Side-chain changes in a minibinder designed against YcgR 2

The target is the flagellar brake protein YcgR 2 from Dechloromonas aromatica.

Target sequence: MTQIAQLSEAEIEARFRVMGTKPVAFLIAGFAKEREPFSVHFGAGGEMFLTTPLAVEPEKGLLIFDCSGSVESNQRFLRSDRNIFIGRPGGVHVQFTTGAAREVAHEGGKAFAVALPQYIVRLQRREYFRVETPRVNPLEFFGRLADGSLLKLPVHDISISGLGVDAAVLPEGVMPGVVLPNCHFSLPGDGKDMFFSATIRNTLELERRSGARHWRIGMQFNDLSSGDETRIQRYIARIERERHELS

Starting binder sequence: LEEIYRDNERKMDKLFFEFGREMRKYRKSRKGKGKVRREFQPRFEKVHKDFMRQLREWKAANQ

In silico complex, binder last:
């Protein structure tokens, strides 16, 4: 019932969740590889310490992470049955909840272990100001991979900072940090394509209600002109007005 | 309310960036990492407490 207030409950809603054993383990393993910092909150949000994920043991379903530097804090933490991890890898807000931790040995020292969470919330702050595109007038993203392969993927959401696109299968070579230098899309009723370079920020495996897998690929515009930003802002404002009128 | 969230996000982004940078300097030193944690923990706590206070004040004024 107690919530760490870095995100509201509305912001934790399913649209920002990364779910599934493999995607969760993959993301956290990446955080451990990069030594990404996290804060861990417990005691109904009244206590915290700073940590770094150290490893993921996927076959055991475990996240291994550093202890605090305080014996007293560590002892209180081990009595907690609900812990909230918060971090900002790559500038993206990441949050997840775990059950009780236990002390383990890791690489010649003490560490904590918890069961991997069922889902991770990933939210870049600019994504609050994203709008889902209507299915009636689908936008399409066009890009080209390093091997020359053409990407033609439907846009799921848009903001002044980037796009989320959907793919049935994750294209090879699409991973966080990859730059796609020659991308474009066009807005409805706009006679000109927008051209840009984009950086892949995340790739999230999602499960539809049918149980089918699909991927959400988040990308950030690297070099949008102020004119193109204005075109996107106008489109967002139009979609938001249409949603207000329907509600 | 949106400005309260934006302010907190800016402060937390800066803290996580600085803390991560300092922790990487002491990658192989438990003493160095402990010193960095002790320096940064009260700063994280202050930002978090201020954020929670601002949210409570906003809710009281708007409900």
């Amino acid at each position: 019932m107690t919530q760490i207030a870095q995100l509201s409950e509305a912001e934790i809603e399913a649209r920002f969740r990364v779910m599934g054993t493999k995607p969760v383990a993959f993301l956290i393993a990446g955080f451990a590889k990069e030594r990404e910092p996290f804060s861990v909150h417990f005691g109904a949000g009244g206590e915290m310490f700073l940590t770094t994920p150290l490893a993921v043991e996927p076959e055991k379903g475990l996240l291994i992470f550093d202890c605090s530097g305080s014996v007293e804090s560590n002892q209180r933490f081990l009595r907690s049955d609900r812990n909230i991890f918060i971090g900002r890898p790559g500038g993206v807000h990441v949050q997840f909840t775990t059950g009780a931790a236990r002390e383990v040995a890791h690489e010649g020292g003490k560490a904590f272990a918890v069961a991997l969470p069922q889902y991770i919330v990933r939210l870049q702050r600019r994504e609050y100001f994203r709008v889902e595109t209507p299915r009636v007038n689908p936008l399409e993203f066009f890009g080209r991979l390093a091997d020359g392969s053409l990407l033609k993927l439907p846009v799921h959401d848009i903001s002044i900072s980037g796009l989320g696109v959907d793919a049935a299968v994750l294209p090879e070579g699409v991973m966080p940090g990859v730059v796609l230098p020659n991308c474009h899309f066009s807005l409805p009723g706009d006679g000109k394509d927008m051209f840009f370079s984009a950086t892949i920020r995340n790739t999230l495996e999602l499960e539809r209600r049918s149980g089918a897998r699909h991927w959400r690929i988040g990308m950030q515009f690297n070099d949008l002109s102020s004119g193109d930003e204005t075109r996107i802002q106008r489109y967002i404002a139009r979609i938001e007005r249409e949603r207000h009128e329907l509600s | 309310l949106e400005e309260i969230y934006r302010d907190n996000e800016r402060k937390m982004d800066k803290l996580f960036f600085e803390f991560g940078r300092e922790m990487r300097k002491y990658r192989k030193s438990r003493k160095g990492k402990g010193k960095v944690r002790r320096e940064f923990q009260p700063r994280f706590e202050k930002v978090h407490k201020d954020f929670m206070r601002q949210l409570r004040e906003w809710k009281a004024a708007n409900q």

All structures and effects on binding described here are computed from a model of the complex, and none has been measured.

Design 1 makes the change R38D in the binder's second helix, where Arg38 has no consistent contact with the target. Predicted binding is essentially unchanged. Asp38 finds no partner either, although the binder shifts and brings its Glu2 and Tyr5 against the target's N-terminus. The charge reversal is probably tolerated because the position lies outside the main contact surface. The starting sequence remains the best design so far.

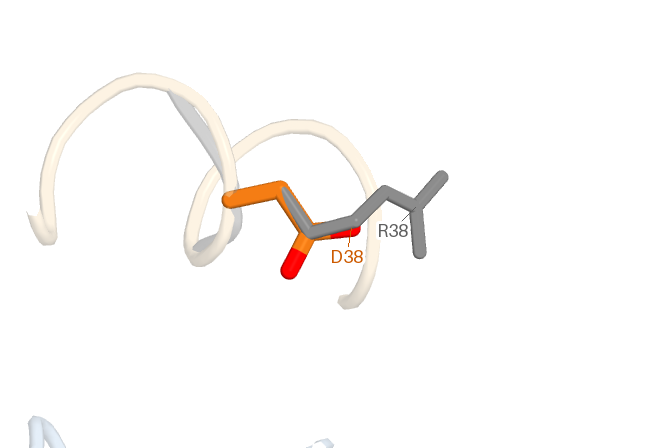
R38D, with the old side chain in gray and the new one in orange; target residues, blue in the close-ups, are too distant to be drawn here. In every panel, a dashed line is a polar contact in that particular model; the text goes by what most predictions agree on, which may be fewer bonds.

Design 2 applies R27G+K33N. The binder's Arg27, in the loop between the helices, makes no lasting target contact, while its Lys33, in the second helix, lies close to the like-charged target Arg35. The pair is predicted to boost binding. Gly27 and Asn33 only graze Arg35, but the binder settles differently: its Lys28 now lies against Arg35, and its Arg30 rests on target Leu54 and forms a salt bridge with target Asp66. Binder Asp13 stops packing against target Arg88. Removing positive charge near Arg35 plausibly relieves repulsion, and a flexible glycine may let the loop adjust, though the two effects cannot be separated. Both changes are carried forward.

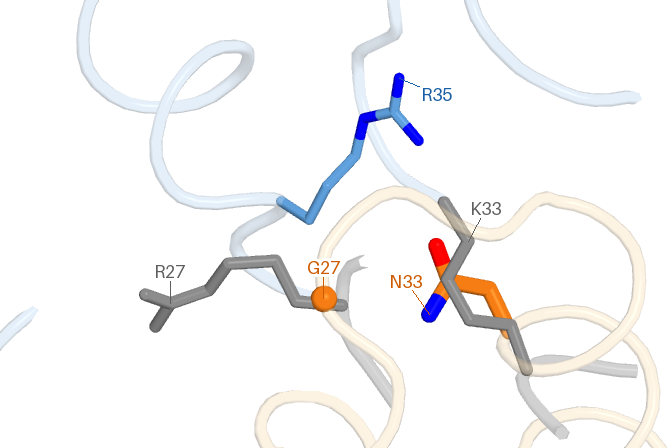
R27G+K33N beside target Arg35, with the previous binder overlaid on the new pose.

Design 3 introduces F44L+H48S in the second helix. Binder Phe44 sits against target Met48 and Leu50, and binder His48 leans on target His41 while hydrogen bonding to the backbone of target Gly45. This design comes out far behind in the prediction. Leu44 still reaches Met48 and Leu50, but Ser48 keeps neither histidine contact and merely brushes Met48. Serine is probably too short to span the gap, and leucine offers less nonpolar surface than phenylalanine. Either or both could account for the loss, and neither is kept.

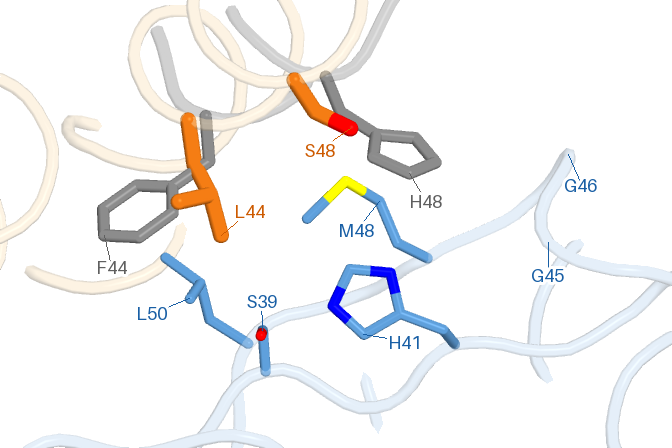
F44L+H48S among target Ser39, His41, Gly45, Gly46, Met48 and Leu50.

Design 4 tests E45V, replacing a second-helix glutamate that rests against target Met48. The computed outcome is level with the best design so far. The shorter Val45 makes only marginal contact with Met48, which suggests that close packing from this position adds little. Glu45 is retained.

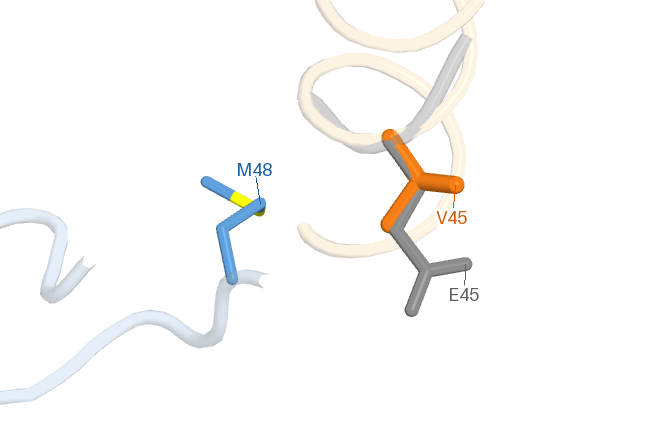
E45V next to target Met48, with the previous binder overlaid on the new pose.

Design 5 makes the change F19L in the first helix, where Phe19 contacts target Pro37 and Leu50. The change is expected to help binding. Leu19 keeps both partners, and the binder gains packing from Met23 onto Pro37 and from Glu9 onto target Arg125, while its Phe16 loses touch with target Ile86. A smaller aliphatic side chain may fit this nonpolar patch more comfortably and allow Met23, one helical turn away, to approach. Leu19 joins Gly27 and Asn33 in the best design so far.

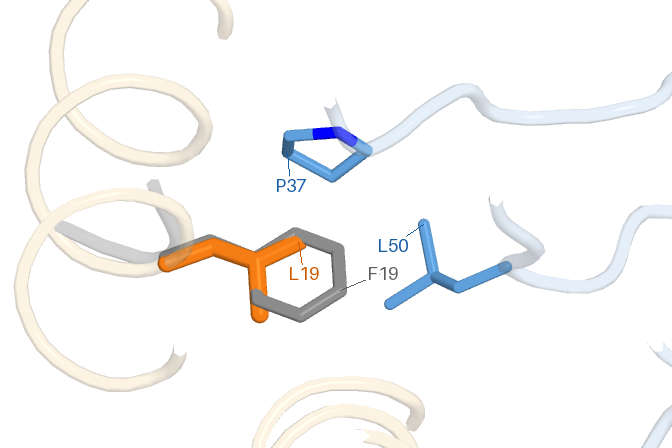
F19L with target Pro37 and Leu50.

Design 6 combines H48F+M52L in the second helix. Binder His48 contacts target His41 and hydrogen bonds to the backbone of target Gly45, a residue that binder Met52 only just reaches. The pair probably diminishes predicted binding, although the call is uncertain. Phe48 lies against target His41, Gly45, Gly46 and Met48, and Leu52 skims the two glycines. The binder also moves, separating its Glu9 from target Arg125 and its Glu45 from target Met48. A phenyl ring cannot make the histidine's hydrogen bond, and broader packing may not compensate, but this design does not isolate either change. The pair is set aside.

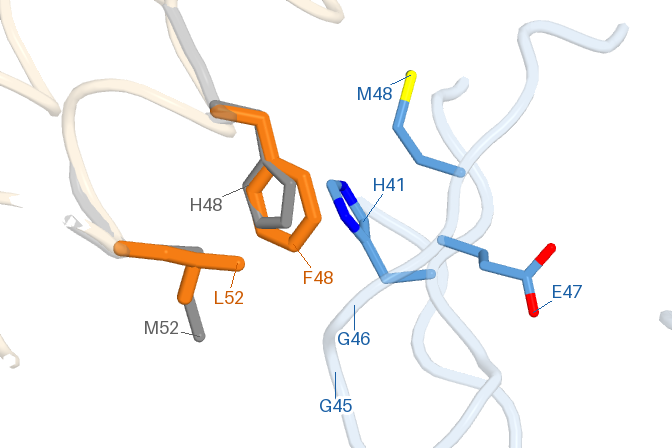
H48F+M52L with target His41, Gly45, Gly46, Glu47 and Met48, the previous binder overlaid on the new pose.

Design 7 carries E9Q+M52L. Binder Glu9, in the first helix, forms salt bridges with target Arg88 and Arg125 and packs against the latter, while Met52 lightly touches target Gly45. The prediction registers no clear difference. In a shifted pose, Gln9 hydrogen bonds with target Thr2 and Gln3 and also contacts target Ile4 and Tyr128, and Leu52 again skims target Gly45 and Gly46. The binder loses the salt bridge from Asp13 to Arg88 and the hydrogen bond from His48 to Gly45. The new contacts at the target's N-terminus may offset those given up. Design 5 remains the best design so far.

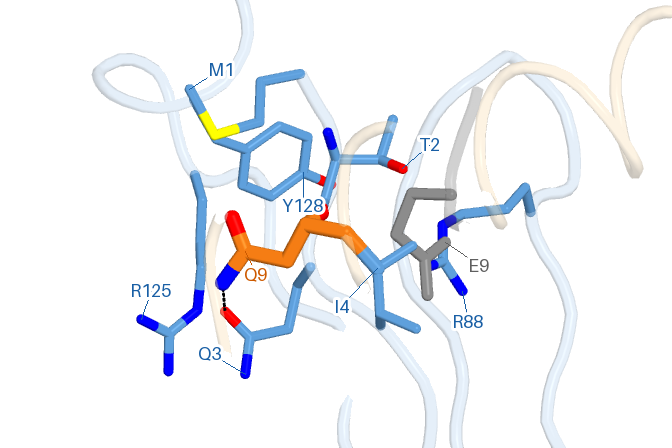
E9Q with target Met1, Thr2, Gln3, Ile4, Arg88, Arg125 and Tyr128.

Design 8 applies R38D+M52L. In the best design so far, binder Arg38 rests on target Gly69, and binder Met52 is at the limit of contact with target Gly45. The combination comes out slightly ahead in the prediction. Asp38 barely reaches Gly69, Leu52 grazes target Gly45 and Gly46, and binder Glu9 leaves target Arg125 for target Gln3. These contacts do not explain the small gain. R38D alone is neutral in the starting sequence and M52L has not been tested alone, so neither can take the credit. Both are carried forward.

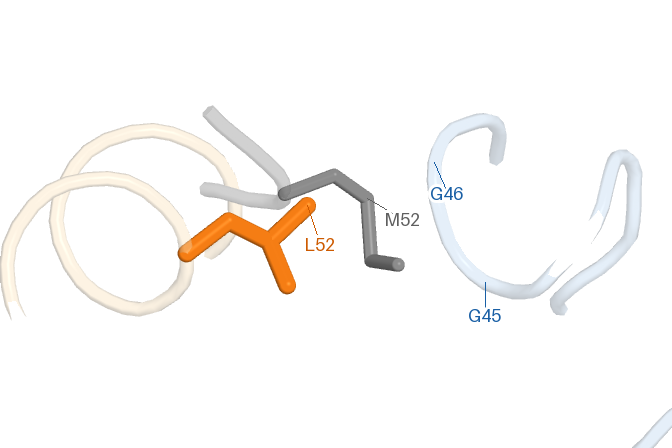
M52L beside target Gly45 and Gly46.

Design 9 makes the change D38N, at a binder position whose aspartate only brushes target Gly69. It is expected neither to help nor to hurt. Asn38 makes the same faint contact, so a negative charge appears unnecessary here. Asp38 stays.

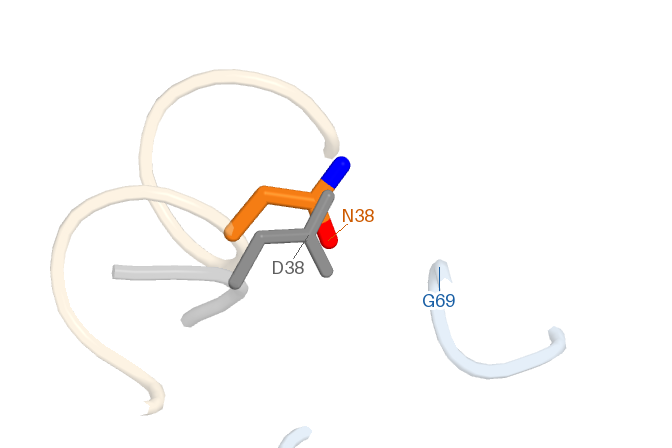
D38N near target Gly69.

Design 10 tests R21K in the first helix, where Arg21 has no regular partner on the target. Predicted binding stays about the same. Lys21 has no partner either, and exchanging one positive side chain for another away from the interface would be expected to matter little. The change is not adopted.

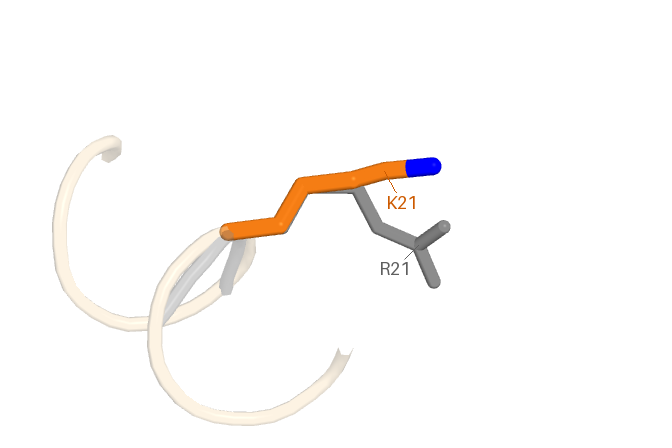
R21K, with the previous binder overlaid on the new pose and no target residue near enough to be drawn.

Design 11 introduces R21S+D38Q, replacing the binder's unengaged Arg21 and the Asp38 that skirts target Gly69. In the prediction it ties with the best design so far. Ser21 forms a hydrogen bond with target Gln233, Gln38 makes no persistent contact, and binder Glu9 returns from target Gln3 to its salt bridge with target Arg125. The added polar contacts bring no evident benefit, consistent with both changed positions being peripheral. Neither change is kept.

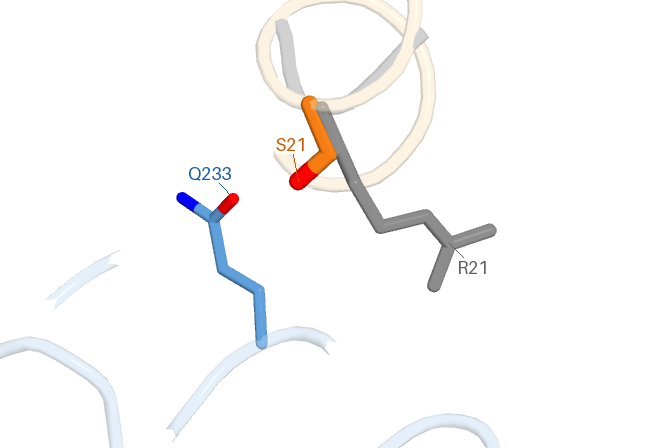
R21S with target Gln233, the previous binder overlaid on the new pose.

Design 12 makes the change R30W near the start of the second helix. Binder Arg30 lies against target Leu54 and Asp66, forms a salt bridge with Asp66, and hydrogen bonds to the backbone of target His106 and Lys110. The change is predicted to diminish binding. Trp30 contacts Leu54, Asp66 and His106 and makes a hydrogen bond to Asp66, but the salt bridge and the backbone hydrogen bonds are gone. The site probably suits arginine because its guanidinium group both pairs with the acid and donates hydrogen bonds in several directions, which a neutral indole cannot do. Arg30 is retained.

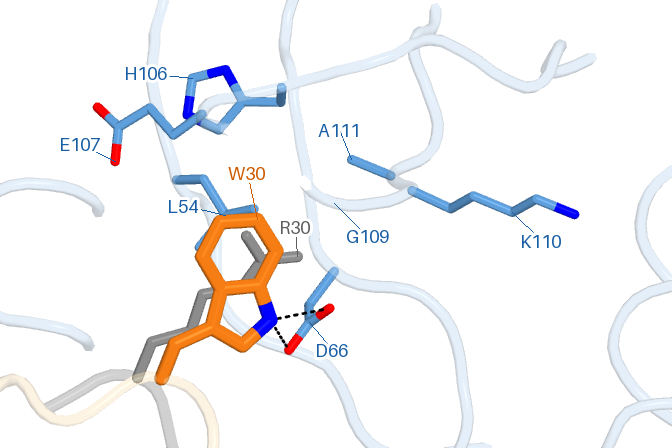
R30W among target Leu54, Asp66, His106, Glu107, Gly109, Lys110 and Ala111.

Design 13 combines F17N+R30W. Binder Phe17, in the first helix, has no stable target contact, and binder Arg30 engages target Leu54, Asp66, His106 and Lys110 as before. Together the changes are expected to hurt binding. Asn17 remains unengaged, while in a shifted pose Trp30 lies against target Arg35, Thr52 and Leu54 and has no hold on Asp66. Binder His48 also loses its hydrogen bond to target Gly45. Since R30W alone falls behind too, loss of the arginine's polar network is the likely cause. Both changes are dropped.

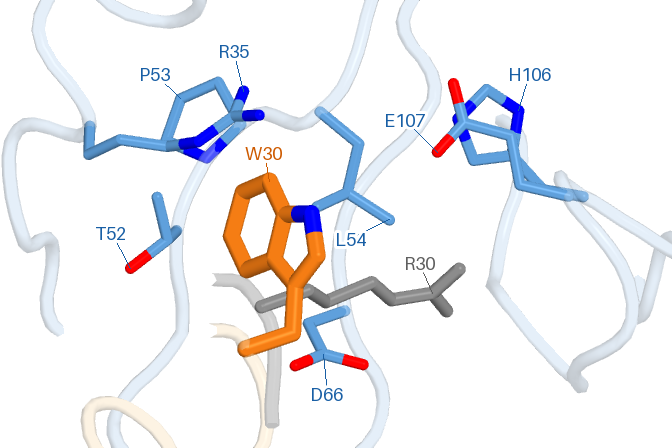
R30W with target Arg35, Thr52, Pro53, Leu54, Asp66, His106 and Glu107.

Design 14 applies E9N+F17K in the first helix, where Glu9 rests against target Gln3 and Phe17 has no lasting partner. The computed result is about even. Asn9 hydrogen bonds to target Arg88 and contacts target Arg125, and Lys17 stays clear of the interface. Position 9 appears to trade one modest set of contacts for another, and the best design so far is unchanged.

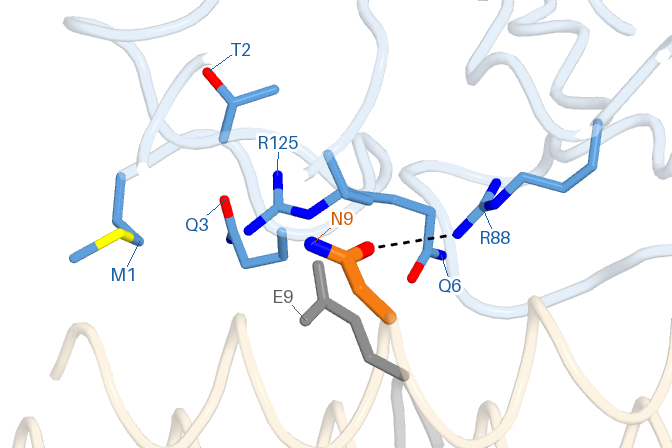
E9N with target Met1, Thr2, Gln3, Gln6, Arg88 and Arg125.

Design 15 tests E9N alone, again replacing the binder glutamate that touches target Gln3. It comes out neither ahead nor behind in the prediction. Here Asn9 makes only glancing contact with target Arg88, Tyr128 and Phe129. The similar outcomes with glutamate, glutamine and asparagine suggest that no particular contact from position 9 is essential, and comparison with design 14 suggests that F17K has little effect. Glu9 is retained.

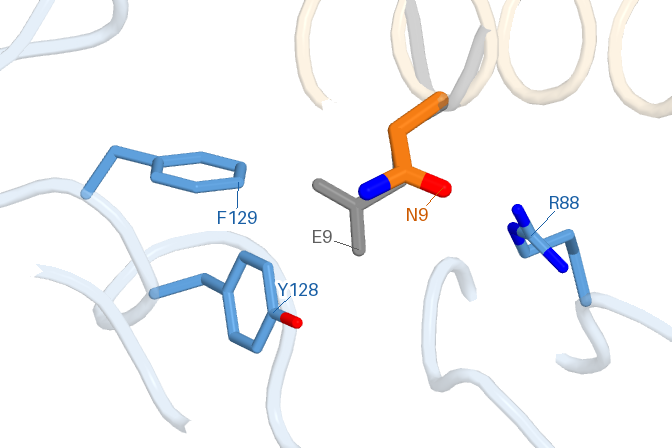
E9N near target Arg88, Tyr128 and Phe129, with the previous binder overlaid on the new pose.

The best design overall is design 8, which differs from the start by F19L+R27G+K33N+R38D+M52L. It comes out far ahead of the starting sequence in predicted binding, and its interface is modelled with confidence.

Final binder sequence: LEEIYRDNERKMDKLFFELGREMRKYGKSRKGNGKVRDEFQPRFEKVHKDFLRQLREWKAANQ

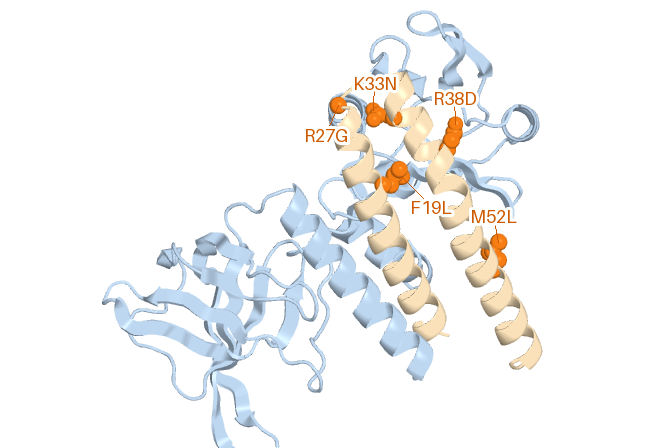
The whole final complex, with the target in pale blue, the binder in pale orange and the side chains that differ from the start as orange spheres.

Against this target, the predictions favor a nonpolar center flanked by well-placed polar side chains. In the center, binder Phe16 covers target Pro37, Phe38, Gly87 and Arg88, binder Leu19 and Met23 meet at Pro37, and binder Phe44 covers target Met48 and Leu50. Leucine is preferred to phenylalanine at position 19. Among the polar positions, the clearest preference is for arginine over tryptophan at binder position 30, where it pairs with target Asp66 and bonds to the nearby backbone. The modelled interface also includes salt bridges from binder Arg37 to Asp66 and from binder Asp13 to target Arg88 and Arg125, and hydrogen bonds from binder Gln41 to the backbone of target Met48 and Leu50. Positions 13, 16, 23, 37 and 41 are never varied, so their value is inferred from structure alone.

The predictions also favor keeping binder Phe44 together with His48, which can both pack against target His41 and hydrogen bond to target Gly45, and placing the uncharged Gly27 and Asn33 near target Arg35. They strongly disfavor shrinking positions 44 and 48 together, and they disfavor giving up the polar network of Arg30 or keeping the positive pair at positions 27 and 33. Binder positions 9, 17, 21, 38, 45 and 52 appear to tolerate the substitutions tried, and extra contacts with the target's N-terminus bring no consistent predicted gain.